A nanobody binder for a Pseudoduganella NIPSNAP family protein

The starting design is a 119-residue nanobody (VHH) that lies against a largely helical face of a NIPSNAP family protein from Pseudoduganella, with its CDR3 loop reaching the neighbouring strands. All structures and binding outcomes described here are computational estimates, and none has been measured.

Target sequence: MITCHVKYIIDPYQLDAFERYSRDWIQIVRRMGGEHHGYFLPAEGANNIACCLFSFASLSDYERYRREAAEDQQCIELVRKATQQKFILSYERSFMRPLLQ

Starting nanobody sequence: QVQLVESGGGLVQAGGSLRLSCGASGTIISLVYMGWYRQASGKQRELVASIFSDGDTDYADSVKGRFTISRDNAKNTVYLQMNSLKPEDTAVYYCKAIRHDPDALDGYWGQGTQVTVSS

Structure prediction before any mutation:
């Protein structure tokens, strides 16, 4: 099993747009065979940092998901909106080995 | 910037063989998804074969047993060995790379190489 961690630097004046984007991705990852552990949004402290965690059985399963997402109309529209509205300023992605117990 | 250049296409008789090459720059092919797609005249582009960063492979049903995707990491090149070619394999063949970037949904495409299979 491999876990993808994404840290986002977001526009703090567009948190609602980021939240709507994130809700859709939770469902997309699940329908494409992933286990989504959720998004974690600003609450106290920094107002512009968010992250998410999701897992696949293998890195090749993650790559199948990426290939499917590149052809999926919902995913294409979400990325188009994020690119146009610029509510994600930067991100850092890491692949990690989960240790859950 | 990622660039992909296909080569090895041409005219071949049915039952023959061709080997396509996709040379990559701006990415390390063993760290990303690589795939071969094809587009026959008037048709949609379709997936033919995939090689994943961990070396796992997948094939379209129409080419299983006849086509083999492989890679040479030292040359940063992906290959498609096409055996037992049929006229219906006639198409422009494209190489595609998909990096792990969340915002790169389309990936990167080569310019394509023509394969023509005569009866």
């Amino acid at each position: 099993m491999i876990t993808c961690h994404v840290k986002y630097i977001i526009d703090p004046y567009q948190l609602d747009a980021f939240e709507r984007y994130s809700r859709d991705w939770i469902q997309i990852v699940r329908r494409m065979g992933g286990e989504h552990h959720g998004y974690f949004l600003p609450a106290e402290g920094a107002n512009n940092i968010a992250c998410c965690l999701f897992s696949f059985a293998s890195l090749s399963d993650y790559e199948r998901y990426r290939r499917e997402a590149a052809e999926d109309q919902q995913c294409i529209e979400l990325v188009r909106k994020a690119t146009q509205q610029k509510f994600i300023l930067s991100y850092e992605r890491s692949f990690m080995r989960p240790l859950l117990q | 910037q990622v660039q992909l250049v296909e080569s090895g296409g041409g005219l071949v008789q049915a039952g023959g063989s061709l080997r396509l090459s996709c040379g990559a720059s701006g990415t390390i092919i063993s760290l990303v998804y690589m795939g071969w797609y094809r587009q026959a005249s008037g048709k949609q582009r379709e997936l033919v074969a995939s090689i994943f960063s961990d070396g796992d492979t997948d094939y379209a049903d129409s080419v299983k047993g006849r086509f083999t995707i492989s890679r040479d990491n030292a040359k940063n090149t992906v290959y498609l060995q096409m055996n037992s070619l049929k006229p219906e394999d006639t198409a422009v063949y494209y190489c595609k790379a998909i990096r792990h970037d969340p915002d790169a949904l389309d990936g990167y495409w080569g310019q394509g190489t023509q394969v023509t299979v005569s009866s």

Residues are numbered sequentially along each chain, without an antibody numbering scheme. The nanobody's CDR1 and CDR2 meet the target helix that carries Ser60, Glu63, Arg64 and Arg67, while CDR3 stretches from target Phe95 and Tyr91 across Arg66 to Val79. Mutated positions always belong to the nanobody, and their contact partners to the target. Each mutant is built on, and compared with, the current lead, which at first is the starting design.

The first mutant combines F52H and P102I. In CDR2, Phe52 rests against Ser60, Glu63 and Arg64, and in CDR3, Pro102 touches Tyr91. Computed binding goes down, and the complex cannot be modelled reliably. A smaller, more polar ring may cover the helix less well, or the loop may miss the rigidity of proline.

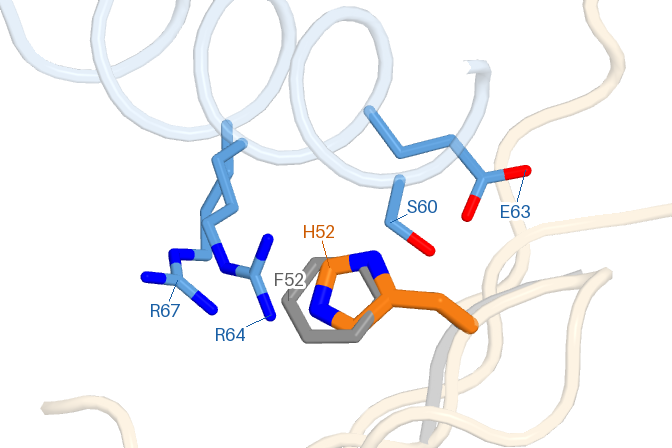
F52H beside target Ser60, Glu63, Arg64 and Arg67, with the old side chain in gray, the new one in orange and target residues in blue. Throughout, dashed lines are the polar contacts of just the one model drawn; a bond that most other predictions lack is treated as absent in the text.

Y33W enlarges the CDR1 ring that lies against Glu63 and Arg67. This mutation is expected to reduce affinity. No dependable binding mode emerges, but the indole may be too bulky for the space beside these long side chains.

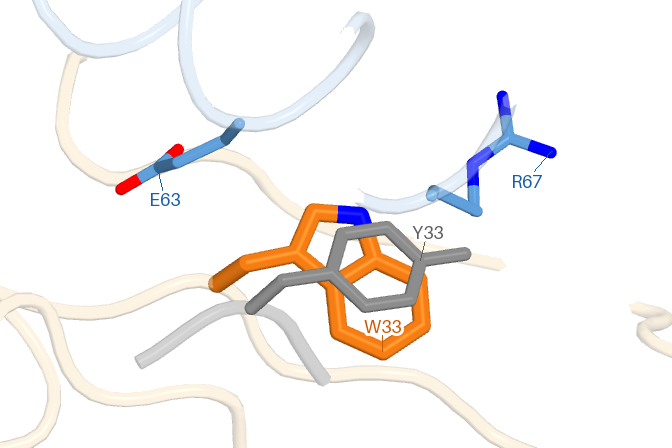
Y33W with target Glu63 and Arg67.

D101L and P102E alter adjacent CDR3 residues, where the Asp101 backbone hydrogen-bonds to Arg66 and Pro102 meets Tyr91. The mutant is predicted to bind more tightly and becomes the current lead. Leu101 now leans on Phe95, and Glu102 takes over the backbone bond to Arg66. Asp103 gains contact with Tyr91 and a salt bridge to Arg93, and Asp58 forms a salt bridge to Arg67. The loop appears to settle into a better arrangement, although neither mutation can be credited alone.

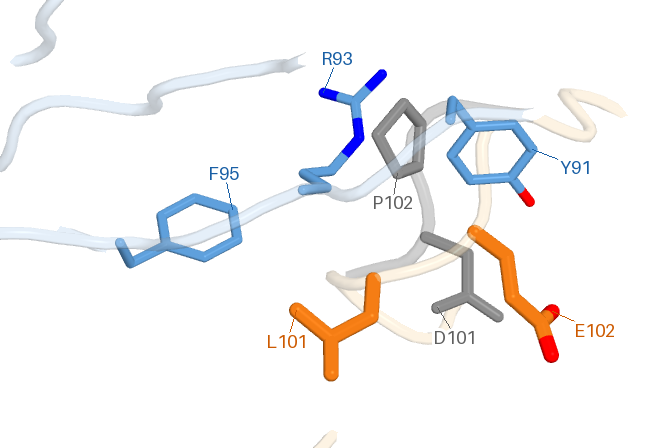
D101L and P102E with target Tyr91, Arg93 and Phe95.

In the current lead, Ser50 hydrogen-bonds to Arg67, and Ile98 sits against Arg66 and Arg67. With S50N and I98M, computed binding falls sharply and the nanobody's placement becomes uncertain. Both replacements are longer, so either could crowd Arg67.

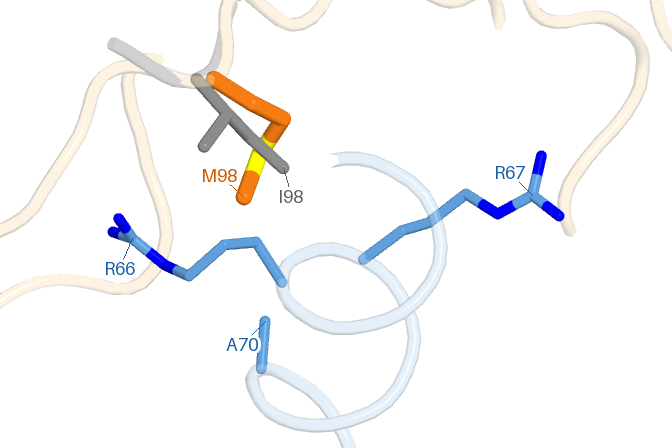
I98M with target Arg66, Arg67 and Ala70.

S53Y replaces a serine that bonds to Glu63 through both backbone and side chain, and the accompanying L105V shortens a leucine touching Ala69, Ala70, Cys75 and Val79. The pair is expected to reduce affinity greatly and yields no trustworthy complex. Tyrosine probably cannot reproduce serine's short-range bond, and valine may fall short of the hydrophobic patch.

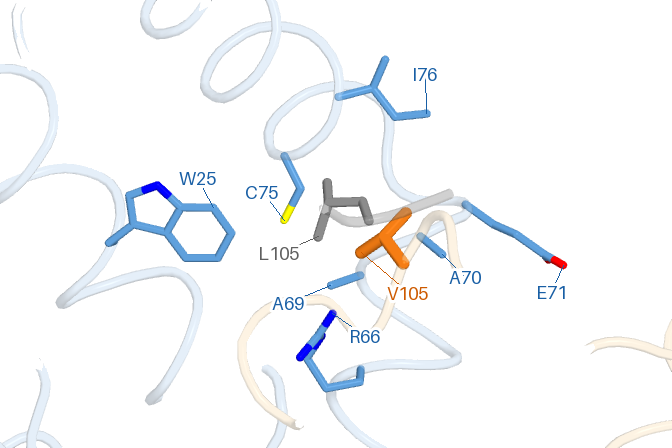
L105V with target Ala69, Ala70, Cys75 and Ile76.

L105V next appears with E102H, at the residue whose backbone bonds to Arg66. This mutant is predicted to bind far more weakly, with no well-defined position on the target. The shared valine is a suspect, but removing a negative charge near the target's arginines could also matter.

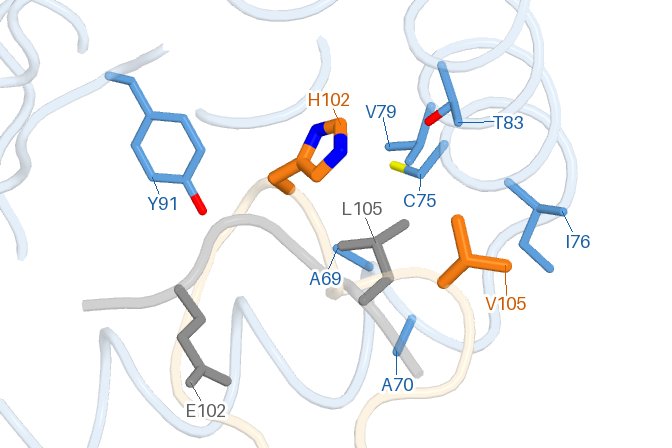
E102H and L105V with target Ala69, Ala70, Val79 and Tyr91.

F52P removes the ring covering Ser60, Glu63 and Arg64, while D103Y replaces an aspartate that contacts Tyr91, bonds to it through the backbone and pairs with Arg93. Computed binding drops steeply, and the modelled interface is unreliable. Proline may distort CDR2, and tyrosine cannot keep the salt bridge.

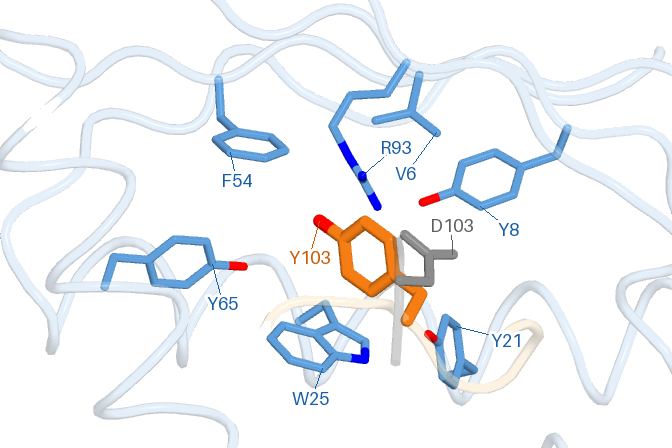
D103Y with target Tyr21, Trp25, Tyr65 and Arg93.

H100W changes a CDR3 histidine nestled among Leu59, Tyr62, Glu63 and Phe95, with a side-chain hydrogen bond to Glu63 and a backbone bond to Tyr62. By itself, it is expected to reduce affinity severely. No convincing complex is found, and the likely explanation is that a double ring cannot fit this site while keeping the bond to Glu63.

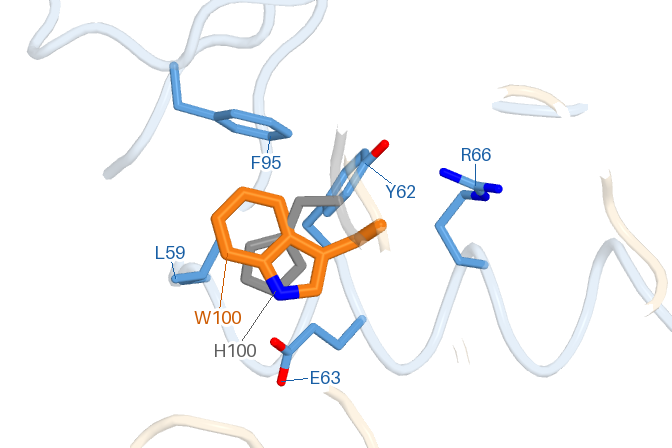
H100W with target Leu59, Tyr62, Glu63 and Phe95.

I98L and L105Y change the isoleucine beside Arg66 and Arg67 and the leucine on the patch of Ala69, Ala70, Cys75 and Val79. The mutant is predicted to bind more weakly. Leu98 keeps both arginine contacts, whereas Tyr105 holds Ala69 and Val79 but trades Ala70 and Cys75 for Trp25 and Arg66. The ring may suit this patch less well, though a cost from Leu98 cannot be excluded.

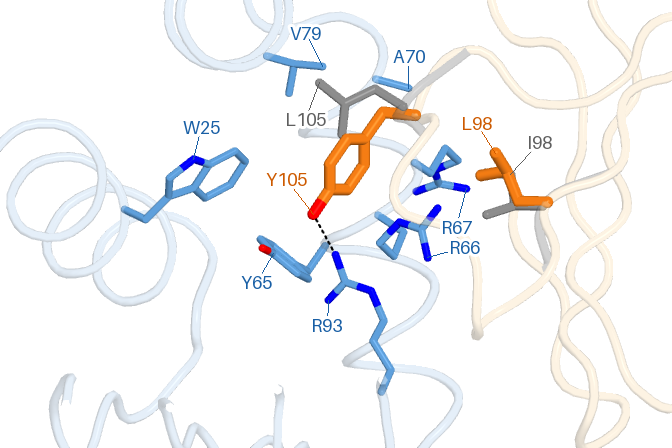
I98L and L105Y with target Trp25, Arg66, Arg67 and Val79.

A104Y puts a large side chain where alanine contributes only a backbone hydrogen bond to Arg66. Computed binding goes up, and the mutant is carried forward as the current lead. Tyr104 lies against Trp25, Tyr65, Arg66 and Arg93 and hydrogen-bonds to Tyr65. New backbone bonds also join His100 to Arg66 and Glu102 to Arg93. Tyrosine seems to fill a partly aromatic hollow that alanine leaves empty, with a polar partner available for its hydroxyl.

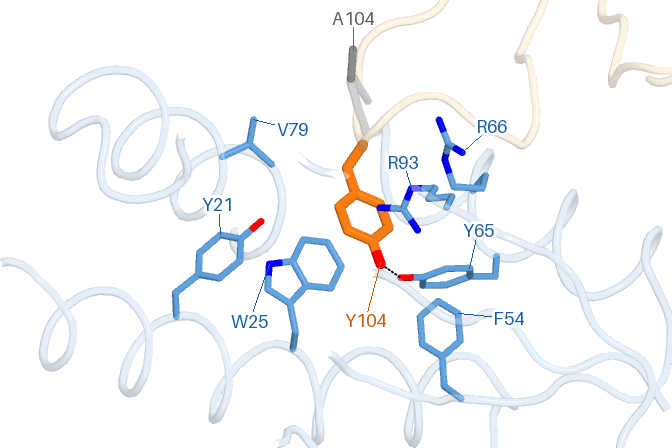
A104Y with target Trp25, Tyr65, Arg66 and Arg93.

S53D and D103A affect the serine bonded to Glu63 and the aspartate that pairs with Arg93, touches Tyr91 and makes backbone bonds to Arg66 and Tyr91. Together they are expected to reduce affinity greatly, and the binding mode is unresolved. Asp53 would face a like charge on Glu63, while Ala103 would give up the salt bridge.

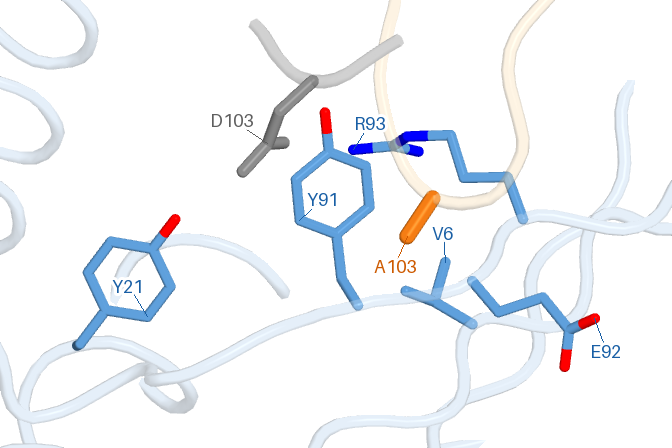
D103A with target Tyr91, Glu92 and Arg93.

H100E and L101D introduce acids in place of the histidine bonded to Glu63 and the leucine lying against Arg93 and Phe95. The mutant is predicted to bind much more weakly and has no credible placement. Because the starting design accommodates Asp101, repulsion between Glu100 and target Glu63 is the more plausible cause.

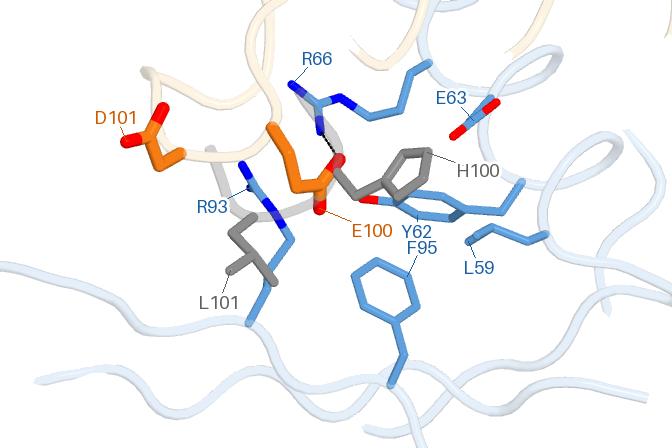
H100E and L101D with target Tyr62, Glu63, Arg93 and Phe95.

S53R lengthens the serine at Glu63, and L105M unbranches the leucine, which now touches Ile76 as well as Ala69, Ala70, Cys75 and Val79. Computed binding goes far down, leaving no reliable model. Arginine complements glutamate in charge but may be too long here, and flexible methionine may fit the patch less snugly.

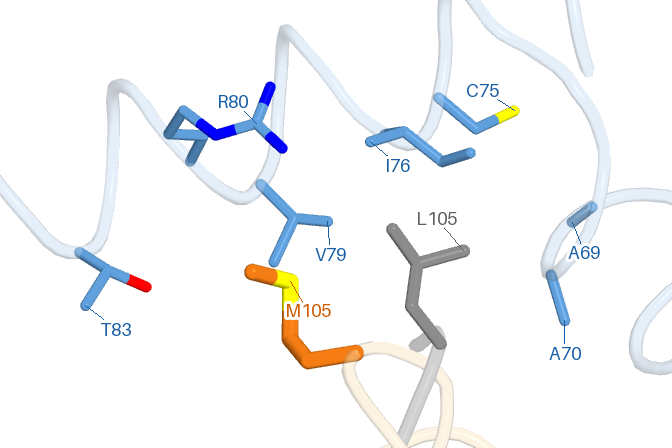
L105M with target Ala69, Cys75, Ile76 and Val79.

I98L returns with Y104G, altering the contact with Arg66 and Arg67 and deleting the ring that lies among Trp25, Tyr65, Arg66 and Arg93. A large reduction in affinity is expected, and the complex is poorly defined. Glycine would empty the hollow and loosen the loop, possibly compounding a penalty from Leu98.

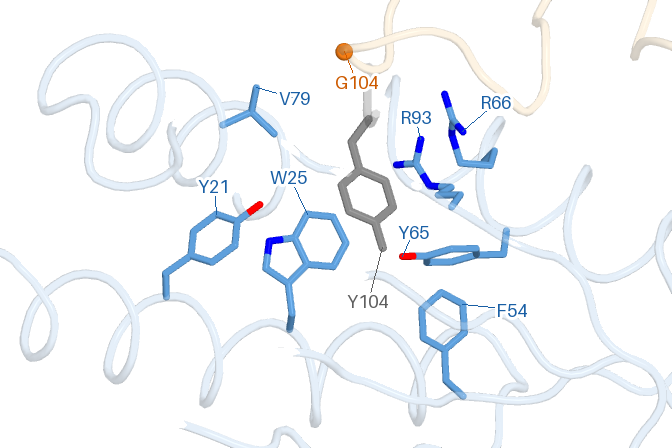
Y104G with target Trp25, Tyr65, Arg66 and Arg93.

Another mutant pairs S53R with L105E, again changing the serine at Glu63 and the leucine on the patch around Val79. It is predicted to bind far more weakly, and its orientation is uncertain. Burying a carboxylate against hydrophobic residues is usually costly, but Arg53 could also account for the loss.

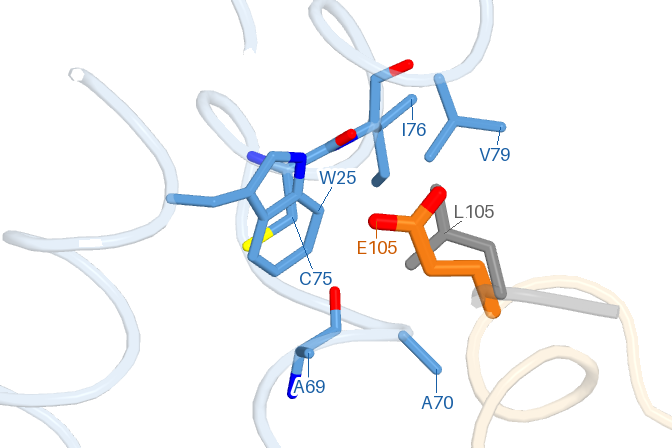
L105E with target Ala69, Cys75, Ile76 and Val79.

H100L places an aliphatic side chain where histidine fits among Leu59, Tyr62 and Phe95 and bonds to Glu63. Computed binding declines sharply, with no dependable structure. Leucine is similar in size but cannot make that side-chain bond, which suggests, with the tryptophan and glutamate mutants, that the site needs both a compact shape and a hydrogen-bond donor.

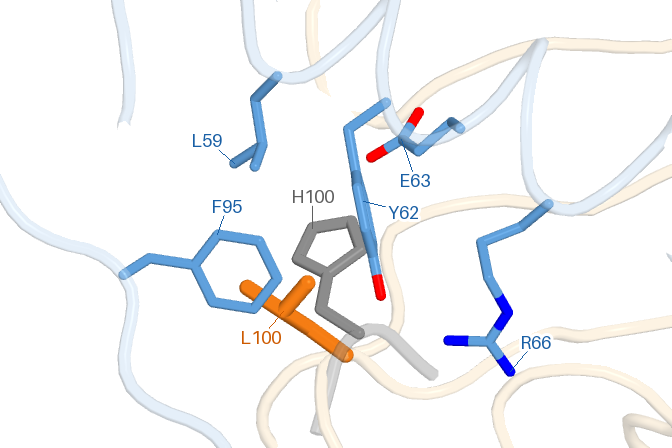
H100L with target Leu59, Tyr62, Glu63 and Phe95.

L101Q and E102D replace the leucine against Arg93 and Phe95 and shorten the glutamate whose backbone bonds to Arg66 and Arg93. The pair is expected to enhance affinity, and this mutant becomes the current lead. Gln101 touches Arg93, bonds to its main chain, and uses its own backbone to bond to Tyr91 and Arg93. Asp102 keeps the backbone bonds that glutamate made. His100 gains a backbone bond to Arg93, and Tyr104 reaches Val79. Closer hydrogen bonding along the target strand probably outweighs the losses, which include backbone bonds from Arg99 to Arg66 and from His100 to Tyr62, and the packing of Asp103 against Tyr91.

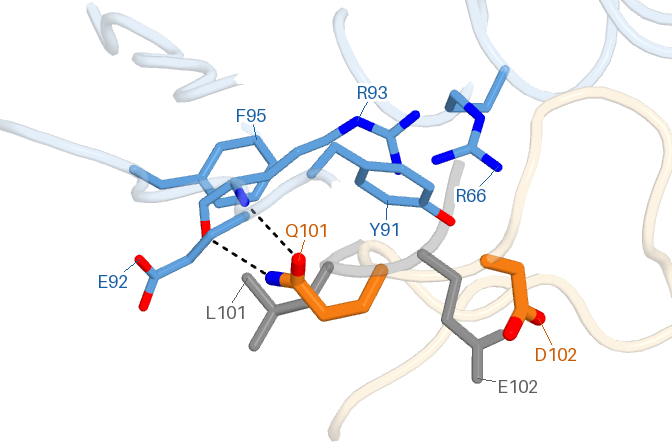
L101Q and E102D with target Arg66, Tyr91, Arg93 and Phe95.

D103I and Y104K change an aspartate with backbone bonds to Arg66 and Tyr91, and the tyrosine that contacts Trp25, Tyr65, Arg66 and Val79. Computed binding goes down. Ile103 rests against Tyr91 and keeps only that backbone bond, Lys104 merely grazes Arg66, and Gln101 loses its backbone bond to Arg93. Added contacts from Leu105 to Ala69 and Cys75 apparently cannot make up for these losses and the vacated hollow.

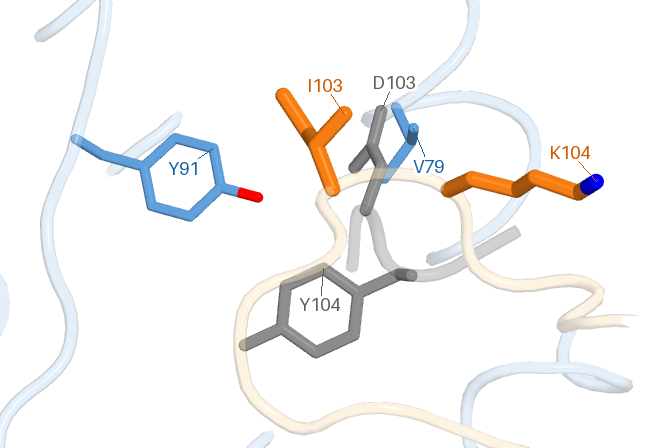
D103I and Y104K with target Val79 and Tyr91.

Y33T and I98L alter the ring against Glu63 and Arg67 and the isoleucine against Arg66 and Arg67. The mutant is predicted to bind much more weakly and cannot be placed with confidence. Threonine is probably too short to replace the ring, and both mutations may weaken the packing around Arg67.

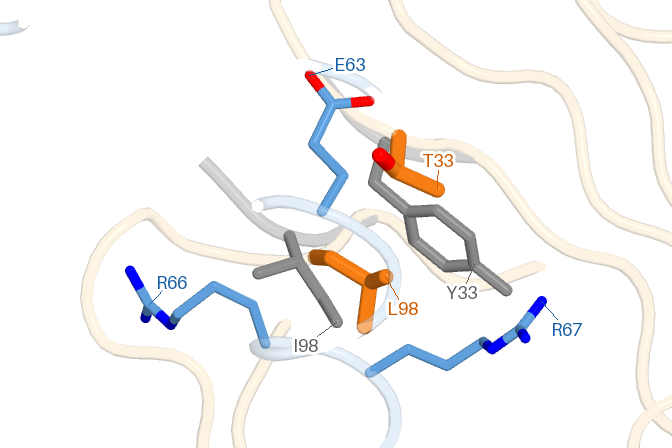
Y33T and I98L with target Glu63, Arg66 and Arg67.

The best design overall is the lead produced by L101Q and E102D, which differs from the start by D101Q, P102D and A104Y. It is predicted to bind far more tightly than the starting design, and its interface is modelled with confidence.

Final nanobody sequence: QVQLVESGGGLVQAGGSLRLSCGASGTIISLVYMGWYRQASGKQRELVASIFSDGDTDYADSVKGRFTISRDNAKNTVYLQMNSLKPEDTAVYYCKAIRHQDDYLDGYWGQGTQVTVSS

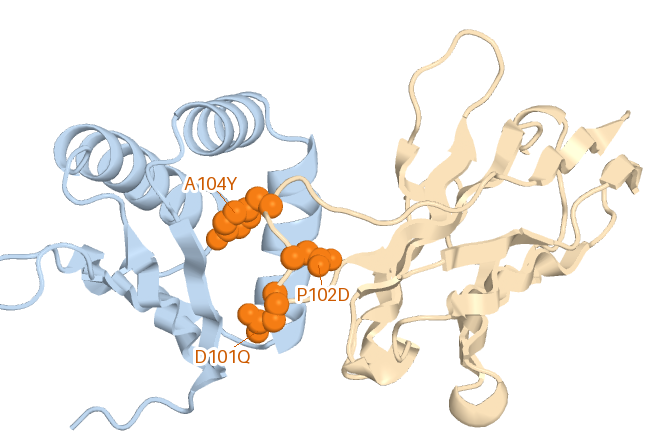
The whole final complex, with the target in pale blue, the nanobody in pale orange and side chains that differ from the start as orange spheres.

For this target, the predictions favor a binder that engages the helix bearing Glu63 and Arg67 and the strand bearing Tyr91 and Arg93 together. The clearest preferences, each isolated by single mutations, are histidine at nanobody position 100 to bond with Glu63, tyrosine at 104 to fill the hollow by Trp25 and Tyr65, and tyrosine over tryptophan at 33. Paired mutations support Gln101, Asp102 and Asp103, which provide mainly backbone bonds to target Arg66, Tyr91 and Arg93. They also favor small hydroxyl side chains at 50 and 53, phenylalanine at 52, isoleucine at 98, and leucine at 105 against Ile76 and Val79. Nanobody Asp54, Asp56 and Asp58 are never varied, but supply modelled polar contacts to Ser60, Arg64 and Arg67. The predictions argue against acidic or oversized side chains facing Glu63, shrinking the aromatic residues, and putting charge into the hollow or the hydrophobic patch.